The target is (R)-2-hydroxyglutarate dehydrogenase (hgdH) from Acidaminococcus fermentans.

Target sequence: MKVLCYGVRDVELPIFEACNKEFGYDIKCVPDYLNTKETAEMAAGFDAVILRGNCFANKQNLDIYKKLGVKYILTRTAGTDHIDKEYAKELGFPMAFVPRYSPNAIAELAVTQAMMLLRHTAYTTSRTAKKNFKVDAFMFSKEVRNCTVGVVGLGRIGRVAAQIFHGMGATVIGEDVFEIKGIEDYCTQVSLDEVLEKSDIITIHAPYIKENGAVVTRDFLKKMKDGAILVNCARGQLVDTEAVIEAVESGKLGGYGCDVLDGEASVFGKDLEGQKLENPLFEKLVDLYPRVLITPHLGSYTDEAVKNMVEVSYQNLKDLAETGDCPNKIK

Starting nanobody: QLQLVESGGGLVQPGGSLRLSCAASGFTFSSYAMAWVRQPHGKGLEYIATISYSGSTTYYSDSVKGRFTISRDNAKNTLYLQMNSLKPEDTAMYYCARLIYVDSGKTYDYKGQGTQVTVSS

However plausible they look, the structures and binding effects here are computed, not measured.

## Trial 1: L99T+K106F

The starting nanobody has no reliably modelled position on the target, so its Leu99 and Lys106 have no contacts to describe. The double mutant scores above it and becomes the incumbent, the design that further mutations build on. Binder Phe106 rests against target Phe178 and Ile209, while Thr99 grazes Phe178. A ring probably suits this hydrophobic patch better than a charged lysine, though either mutation could be responsible.

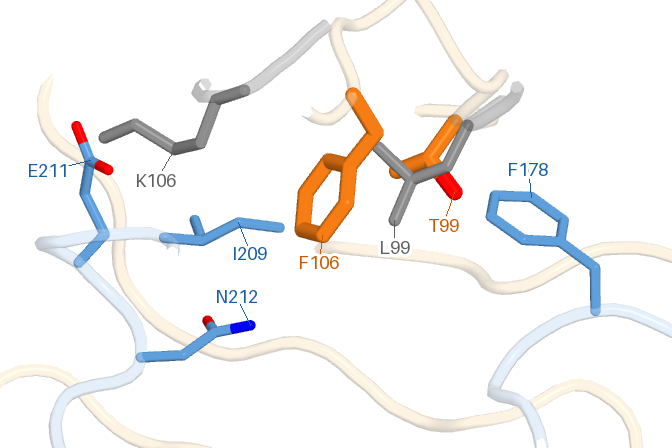
L99T+K106F near target Phe178 and Ile209, with old side chains gray, new ones orange and target residues blue. Only one of the repeated predictions is pictured each time, with dashes for its possible hydrogen bonds; a bond that most other predictions lack is treated as absent in the text.

## Trial 2: I100L+F106I

Binder Ile100 only brushes target Phe178, whereas Phe106 sits against both Phe178 and Ile209. This pair ranks lower and is dropped. With no dependable model of the complex, contacts cannot tell us which mutation hurts.

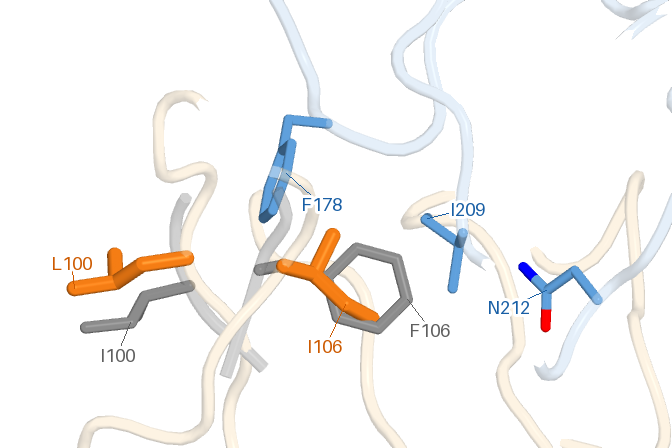
I100L+F106I beside target Phe178, Ile209 and Asn212.

## Trial 3: T50L+F106K

Binder Thr50, in faint contact with target Asn212, becomes leucine, and Phe106 on the hydrophobic patch reverts to lysine. The combination is predicted to weaken binding, so the incumbent stays. The nanobody's placement becomes uncertain, plausibly because a charge now faces nonpolar side chains.

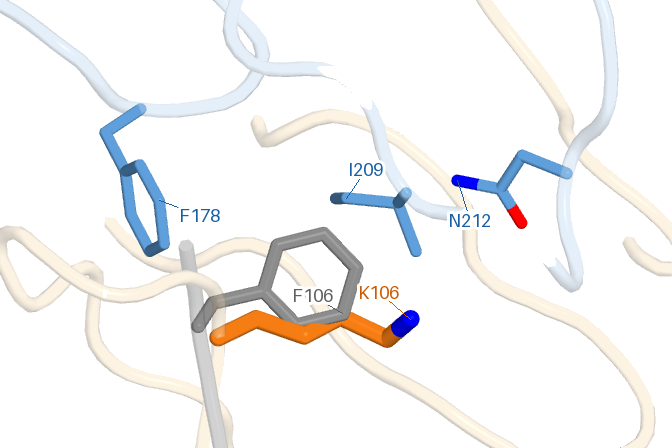
F106K with target Phe178, Ile209 and Asn212.

## Trial 4: T57R+F106K

The same reversal of Phe106 comes with a mutation of binder Thr57, which skims target Glu175 and Leu192. The variant scores below the incumbent and is discarded. Again no clear binding mode emerges. Lys106, shared with the previous trial, is the likelier culprit, so this says little about Arg57.

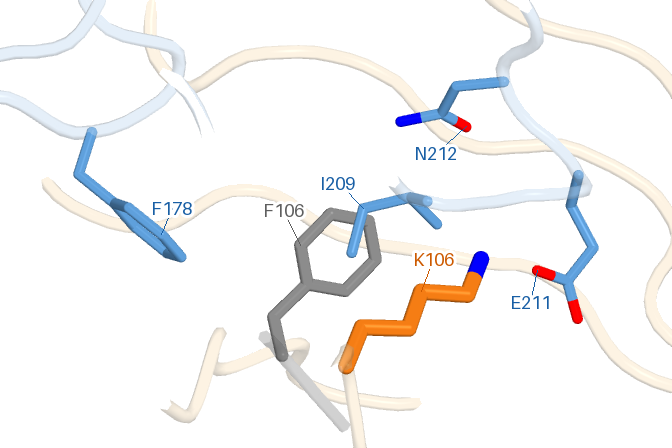
F106K with target Phe178, Ile209, Glu211 and Asn212.

## Trial 5: Y101R+F106W

Binder Tyr101 hydrogen-bonds to target Asp176 and lies against it, Phe178 and Pro207. Binder Phe106 covers target Phe178 and Ile209. Mutating both is predicted to strengthen binding greatly, and the pair is kept.

Arg101 forms a salt bridge with target Asp176 and still meets Phe178, while Trp106 extends to target Val177. Binder Asp103 also shifts from target Phe97 to Arg100. Charge pairing and broader hydrophobic cover are both reasonable explanations, but the trial cannot separate them.

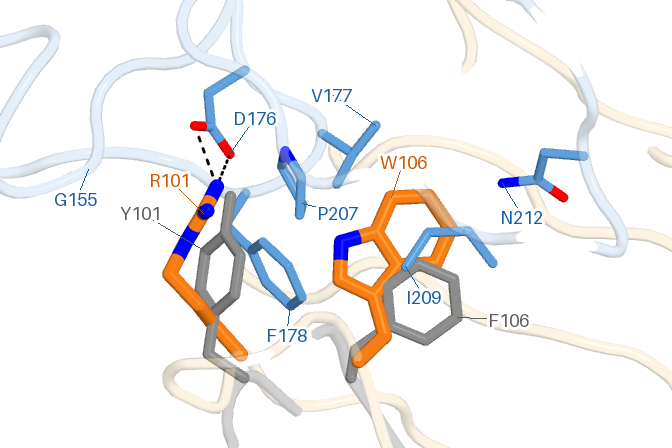
Y101R+F106W among target Asp176, Val177, Phe178, Pro207 and Ile209.

## Trial 6: Y32W+R101Y+W106K

Binder Tyr32 has no consistent partner, Arg101 pairs with target Asp176, and Trp106 spans the hydrophobic patch. The triple mutant ranks far lower and is set aside. It cannot be placed on the target with any certainty, like every earlier design with Lys106. That makes the lysine the main suspect, without clearing the other mutations.

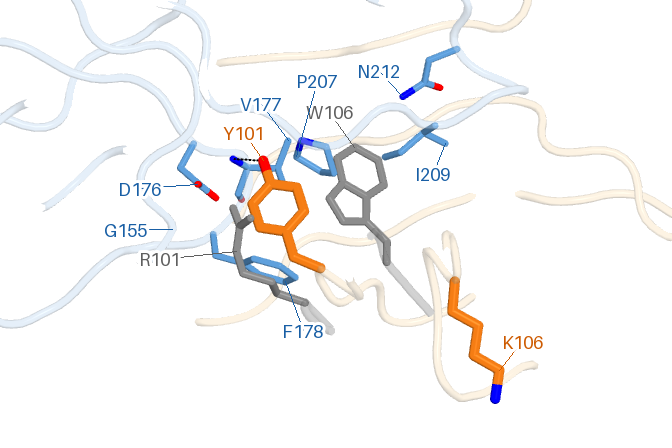
R101Y+W106K near target Asp176, Val177, Phe178 and Ile209.

## Trial 7: S104Y

Binder Ser104 makes marginal contact with target Pro207 and Tyr208. Tyrosine scores slightly below it and is not adopted. The ring reaches target Ala78, Pro99 and Ile157, and binder Ser31 picks up target Glu179. These added contacts do not explain the small loss, but they show that touching more surface need not help.

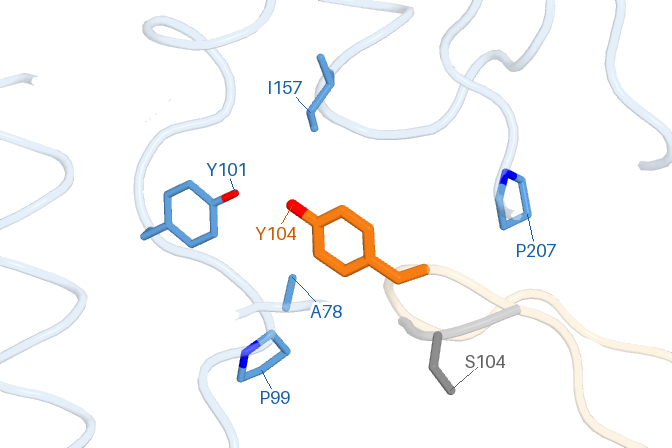
S104Y among target Ala78, Pro99, Ile157 and Pro207.

## Trial 8: T57R+Y59F+W106I

Binder Thr57 is just within reach of target Glu175 and Leu192, Tyr59 leans on target Asn212, and Trp106 covers target Val177, Phe178 and Ile209. Together the mutations are predicted to be advantageous, and all three carry forward.

Arg57 makes a salt bridge with target Glu175 and lies along Leu192. Phe59 adds target Val177, which Ile106 gives up, and binder Tyr47 loses its hydrogen bond to target Asn212. The long, positive arginine looks well matched to an acid beside a leucine, but its contribution is not isolated.

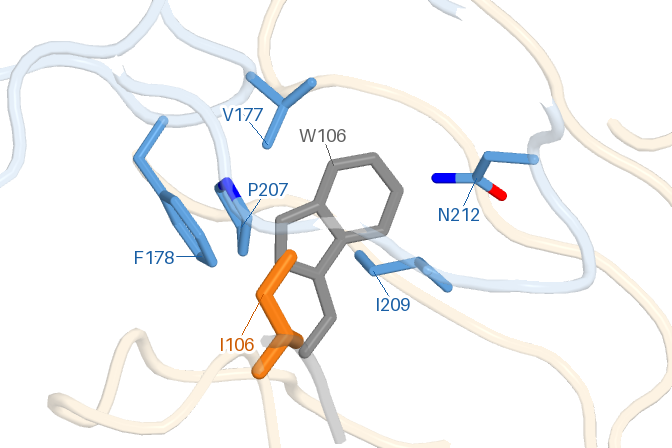
W106I against target Val177, Phe178 and Ile209.

## Trial 9: I106W

Binder Ile106, in contact with target Phe178 and Ile209, returns to tryptophan. The ranking hardly moves, and isoleucine stays. Tryptophan regains target Val177 to no evident benefit, perhaps because binder Phe59 already covers it. In this background, position 106 does not seem to need a ring.

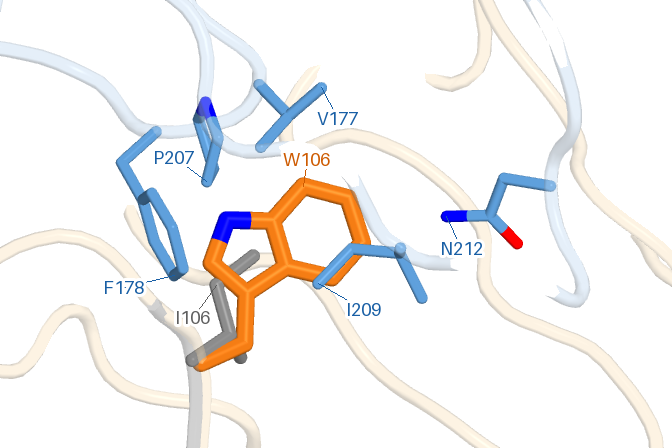
I106W against target Val177, Phe178 and Ile209.

## Trial 10: R101Y+V102T

Binder Arg101 pairs with target Asp176 and touches Phe178, while Val102 has no lasting contact. The pair is predicted to be tolerated, with no gain, so the incumbent stands. Tyr101 hydrogen-bonds to target Asp176 and contacts Phe178 and Pro207, and Thr102 stays free. Apparently a hydrogen bond with extra packing can replace the salt bridge here, which cautions against crediting trial 5 to arginine alone.

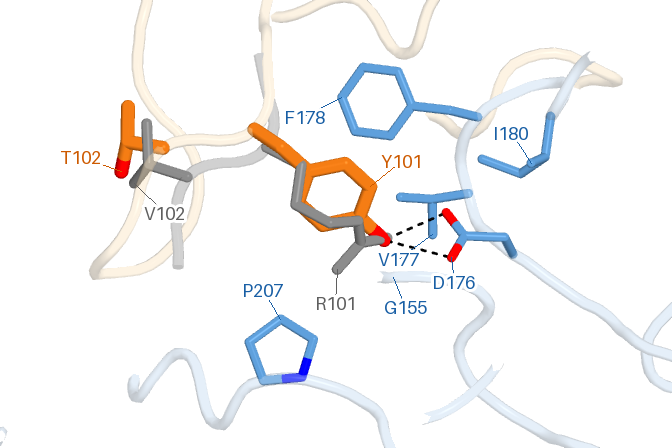
R101Y+V102T near target Asp176, Phe178 and Pro207.

## Trial 11: S104E

In the current incumbent, binder Ser104 lightly brushes target Ala78 and Phe97. Glutamate scores about level with it and is not retained. Its contacts with those residues are just as faint, so the new charge seems to find no partner. Elsewhere, binder Arg101 gains target Gly155, and binder Asp103 loses a salt bridge to target Arg156.

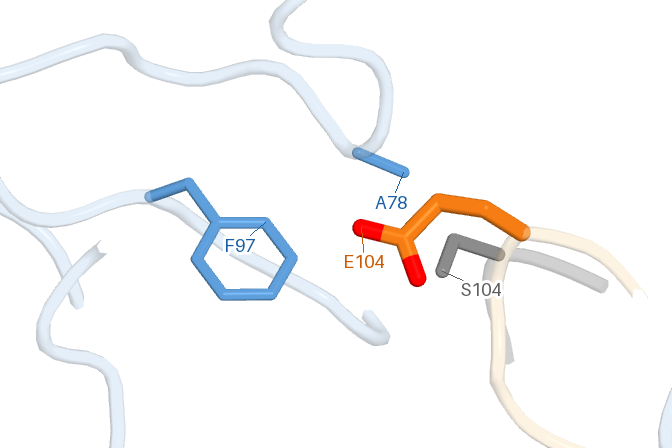
S104E beside target Ala78 and Phe97.

## Trial 12: F59W+S104E

Binder Phe59 sits against target Val177 and Asn212, and Ser104 remains at the fringe of target Ala78 and Phe97. This variant ranks higher and becomes the incumbent.

Trp59 keeps the same partners. Glu104 now settles against target Ala78 and forms a salt bridge with Arg235, and binder Arg101 again gains target Gly155. Since S104E alone is neutral, the gain probably depends on Trp59, either through its larger ring or in cooperation with the glutamate.

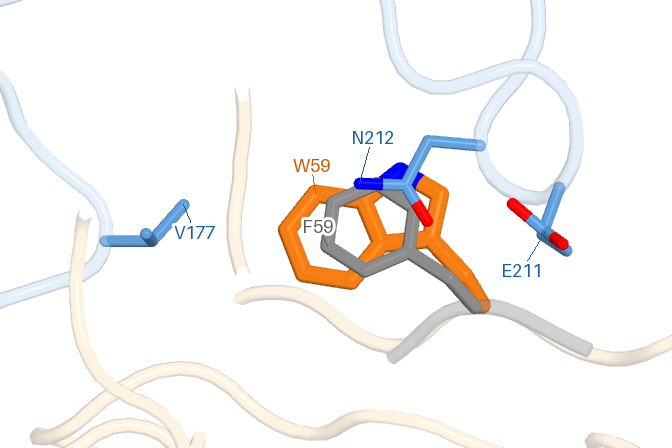
F59W beside target Val177, Glu211 and Asn212.

## Trial 13: T28D+T99M+D103P

Binder Thr28 has no regular contact and Thr99 rests on target Phe178. Binder Asp103 touches target Pro99 and pairs with Arg100. The predicted net effect is neutral, and none of the mutations is kept.

Asp28 forms a salt bridge with target Lys181 but sits near the like-charged Glu179. Met99 holds on to target Phe178, and Pro103 keeps target Pro99 while losing the bridge. Among other shifts, binder Tyr32 reaches target Phe178, and binder Arg101 nears the positive target Arg159. Gains and losses may simply cancel.

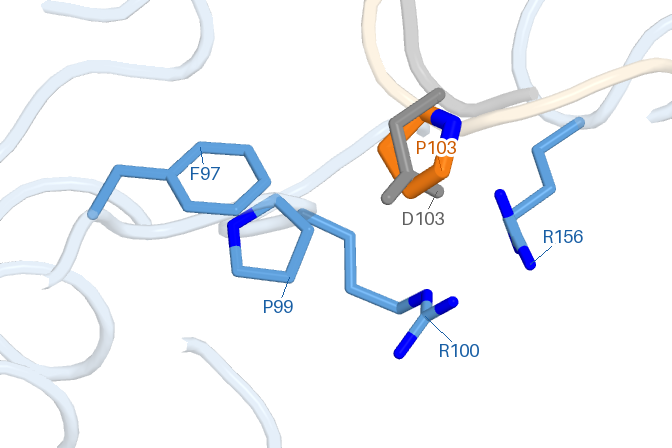
D103P among target Phe97, Pro99, Arg100 and Arg156.

## Trial 14: W59H+V102T+I106W

Binder Trp59 covers target Val177 and Asn212, Val102 is unengaged, and Ile106 meets target Phe178 and Ile209. The set is predicted to be severely damaging and is rejected.

His59 retains only target Asn212, and Trp106 only target Ile209. Binder Thr99 also comes off target Phe178, and new hydrogen bonds to target Asn212 and Thr80 evidently fail to compensate. Because V102T and I106W each appear in earlier neutral trials, the smaller, more polar histidine is the likeliest cause.

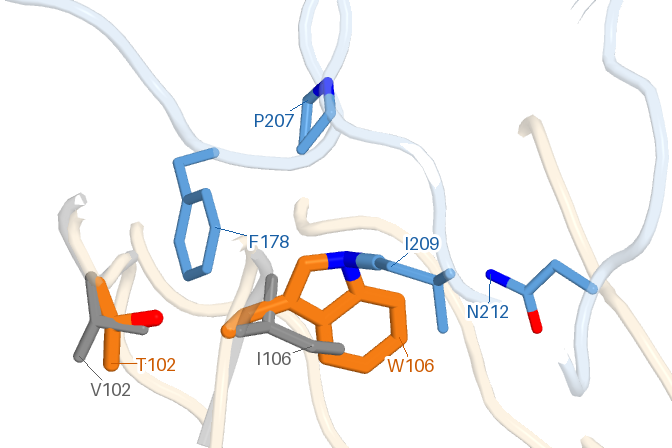
V102T+I106W near target Phe178, Pro207 and Ile209.

## Trial 15: T50A+V102T+I106Y

Neither binder Thr50 nor Val102 consistently reaches the target, while Ile106 occupies the hydrophobic patch. The result ranks alongside the incumbent, which stays. Ala50 and Thr102 remain unengaged, and Tyr106 adds target Val177 and Pro207 to Phe178 and Ile209. Once more, wider coverage from position 106 seems to bring nothing extra.

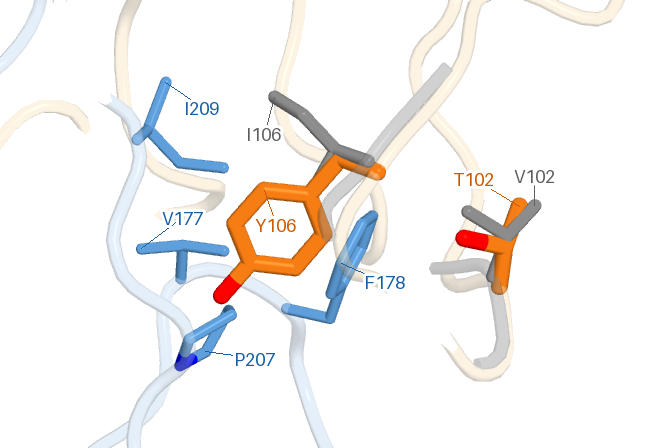
V102T+I106Y near target Val177, Phe178, Pro207 and Ile209.

## Trial 16: T28D

Binder Thr28, which lacks a stable partner, is mutated on its own. Predicted binding is essentially unchanged, and threonine remains. Asp28 again pairs with target Lys181 while approaching Glu179, so repulsion plausibly offsets the attraction.

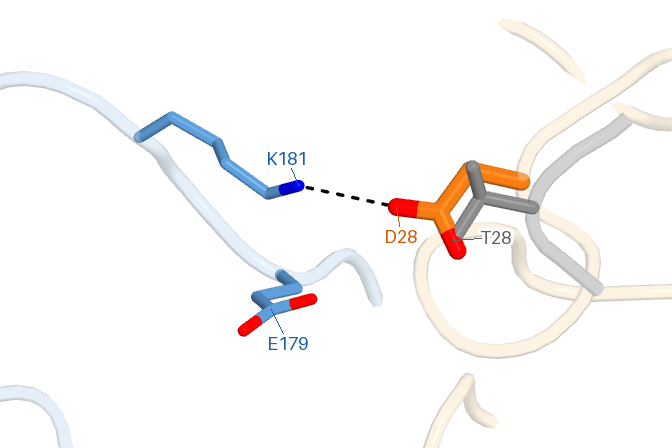
T28D beside target Glu179 and Lys181.

## The best design and what the target favors

The best design is the one from trial 12. It carries T57R+Y59W+L99T+Y101R+S104E+K106I relative to the start, ranks far higher, and has a confidently predicted interface.

Final nanobody: QLQLVESGGGLVQPGGSLRLSCAASGFTFSSYAMAWVRQPHGKGLEYIATISYSGSRTWYSDSVKGRFTISRDNAKNTLYLQMNSLKPEDTAMYYCARTIRVDEGITYDYKGQGTQVTVSS

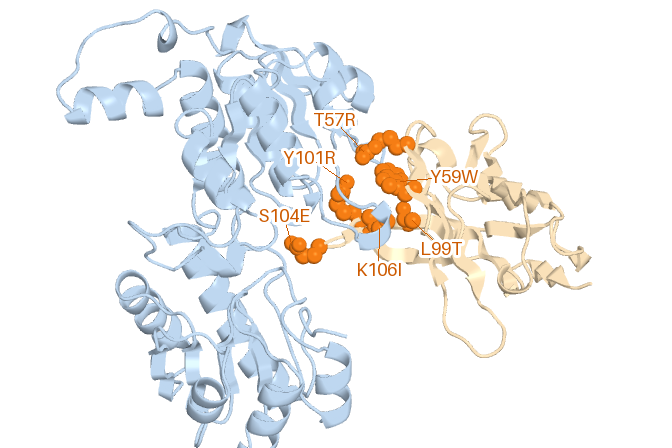
The final complex, with the target pale blue, the binder pale orange and side chains that differ from the start as orange spheres.

The predictions favor a binder that surrounds the target loop bearing Val177 and Phe178. Binder Ala33, Ser52, Tyr53 and Trp59 gather around Val177, while Ala33, Tyr53, Thr99, Arg101 and Ile106 meet Phe178. Backbone hydrogen bonds join binder Tyr53 to target Val177 and binder Ser31 to target Glu179.

On the binder, position 59 does best with a large aromatic side chain. Position 106 needs hydrophobic bulk for target Phe178 and Ile209, with isoleucine, tryptophan or tyrosine serving, depending on the background. Position 101 suits a side chain that bonds to target Asp176 while lying against Phe178, as arginine and tyrosine both do.

Around this core, the favored design matches charges: binder Arg57 with target Glu175, binder Asp103 with target Arg100, and binder Glu104 with target Arg235. None of these bridges is shown to help on its own. The predictions argue against lysine at 106, histidine at 59 and, mildly, tyrosine at 104, and they give no reward for an acid at 28, where it meets both an opposite and a like charge.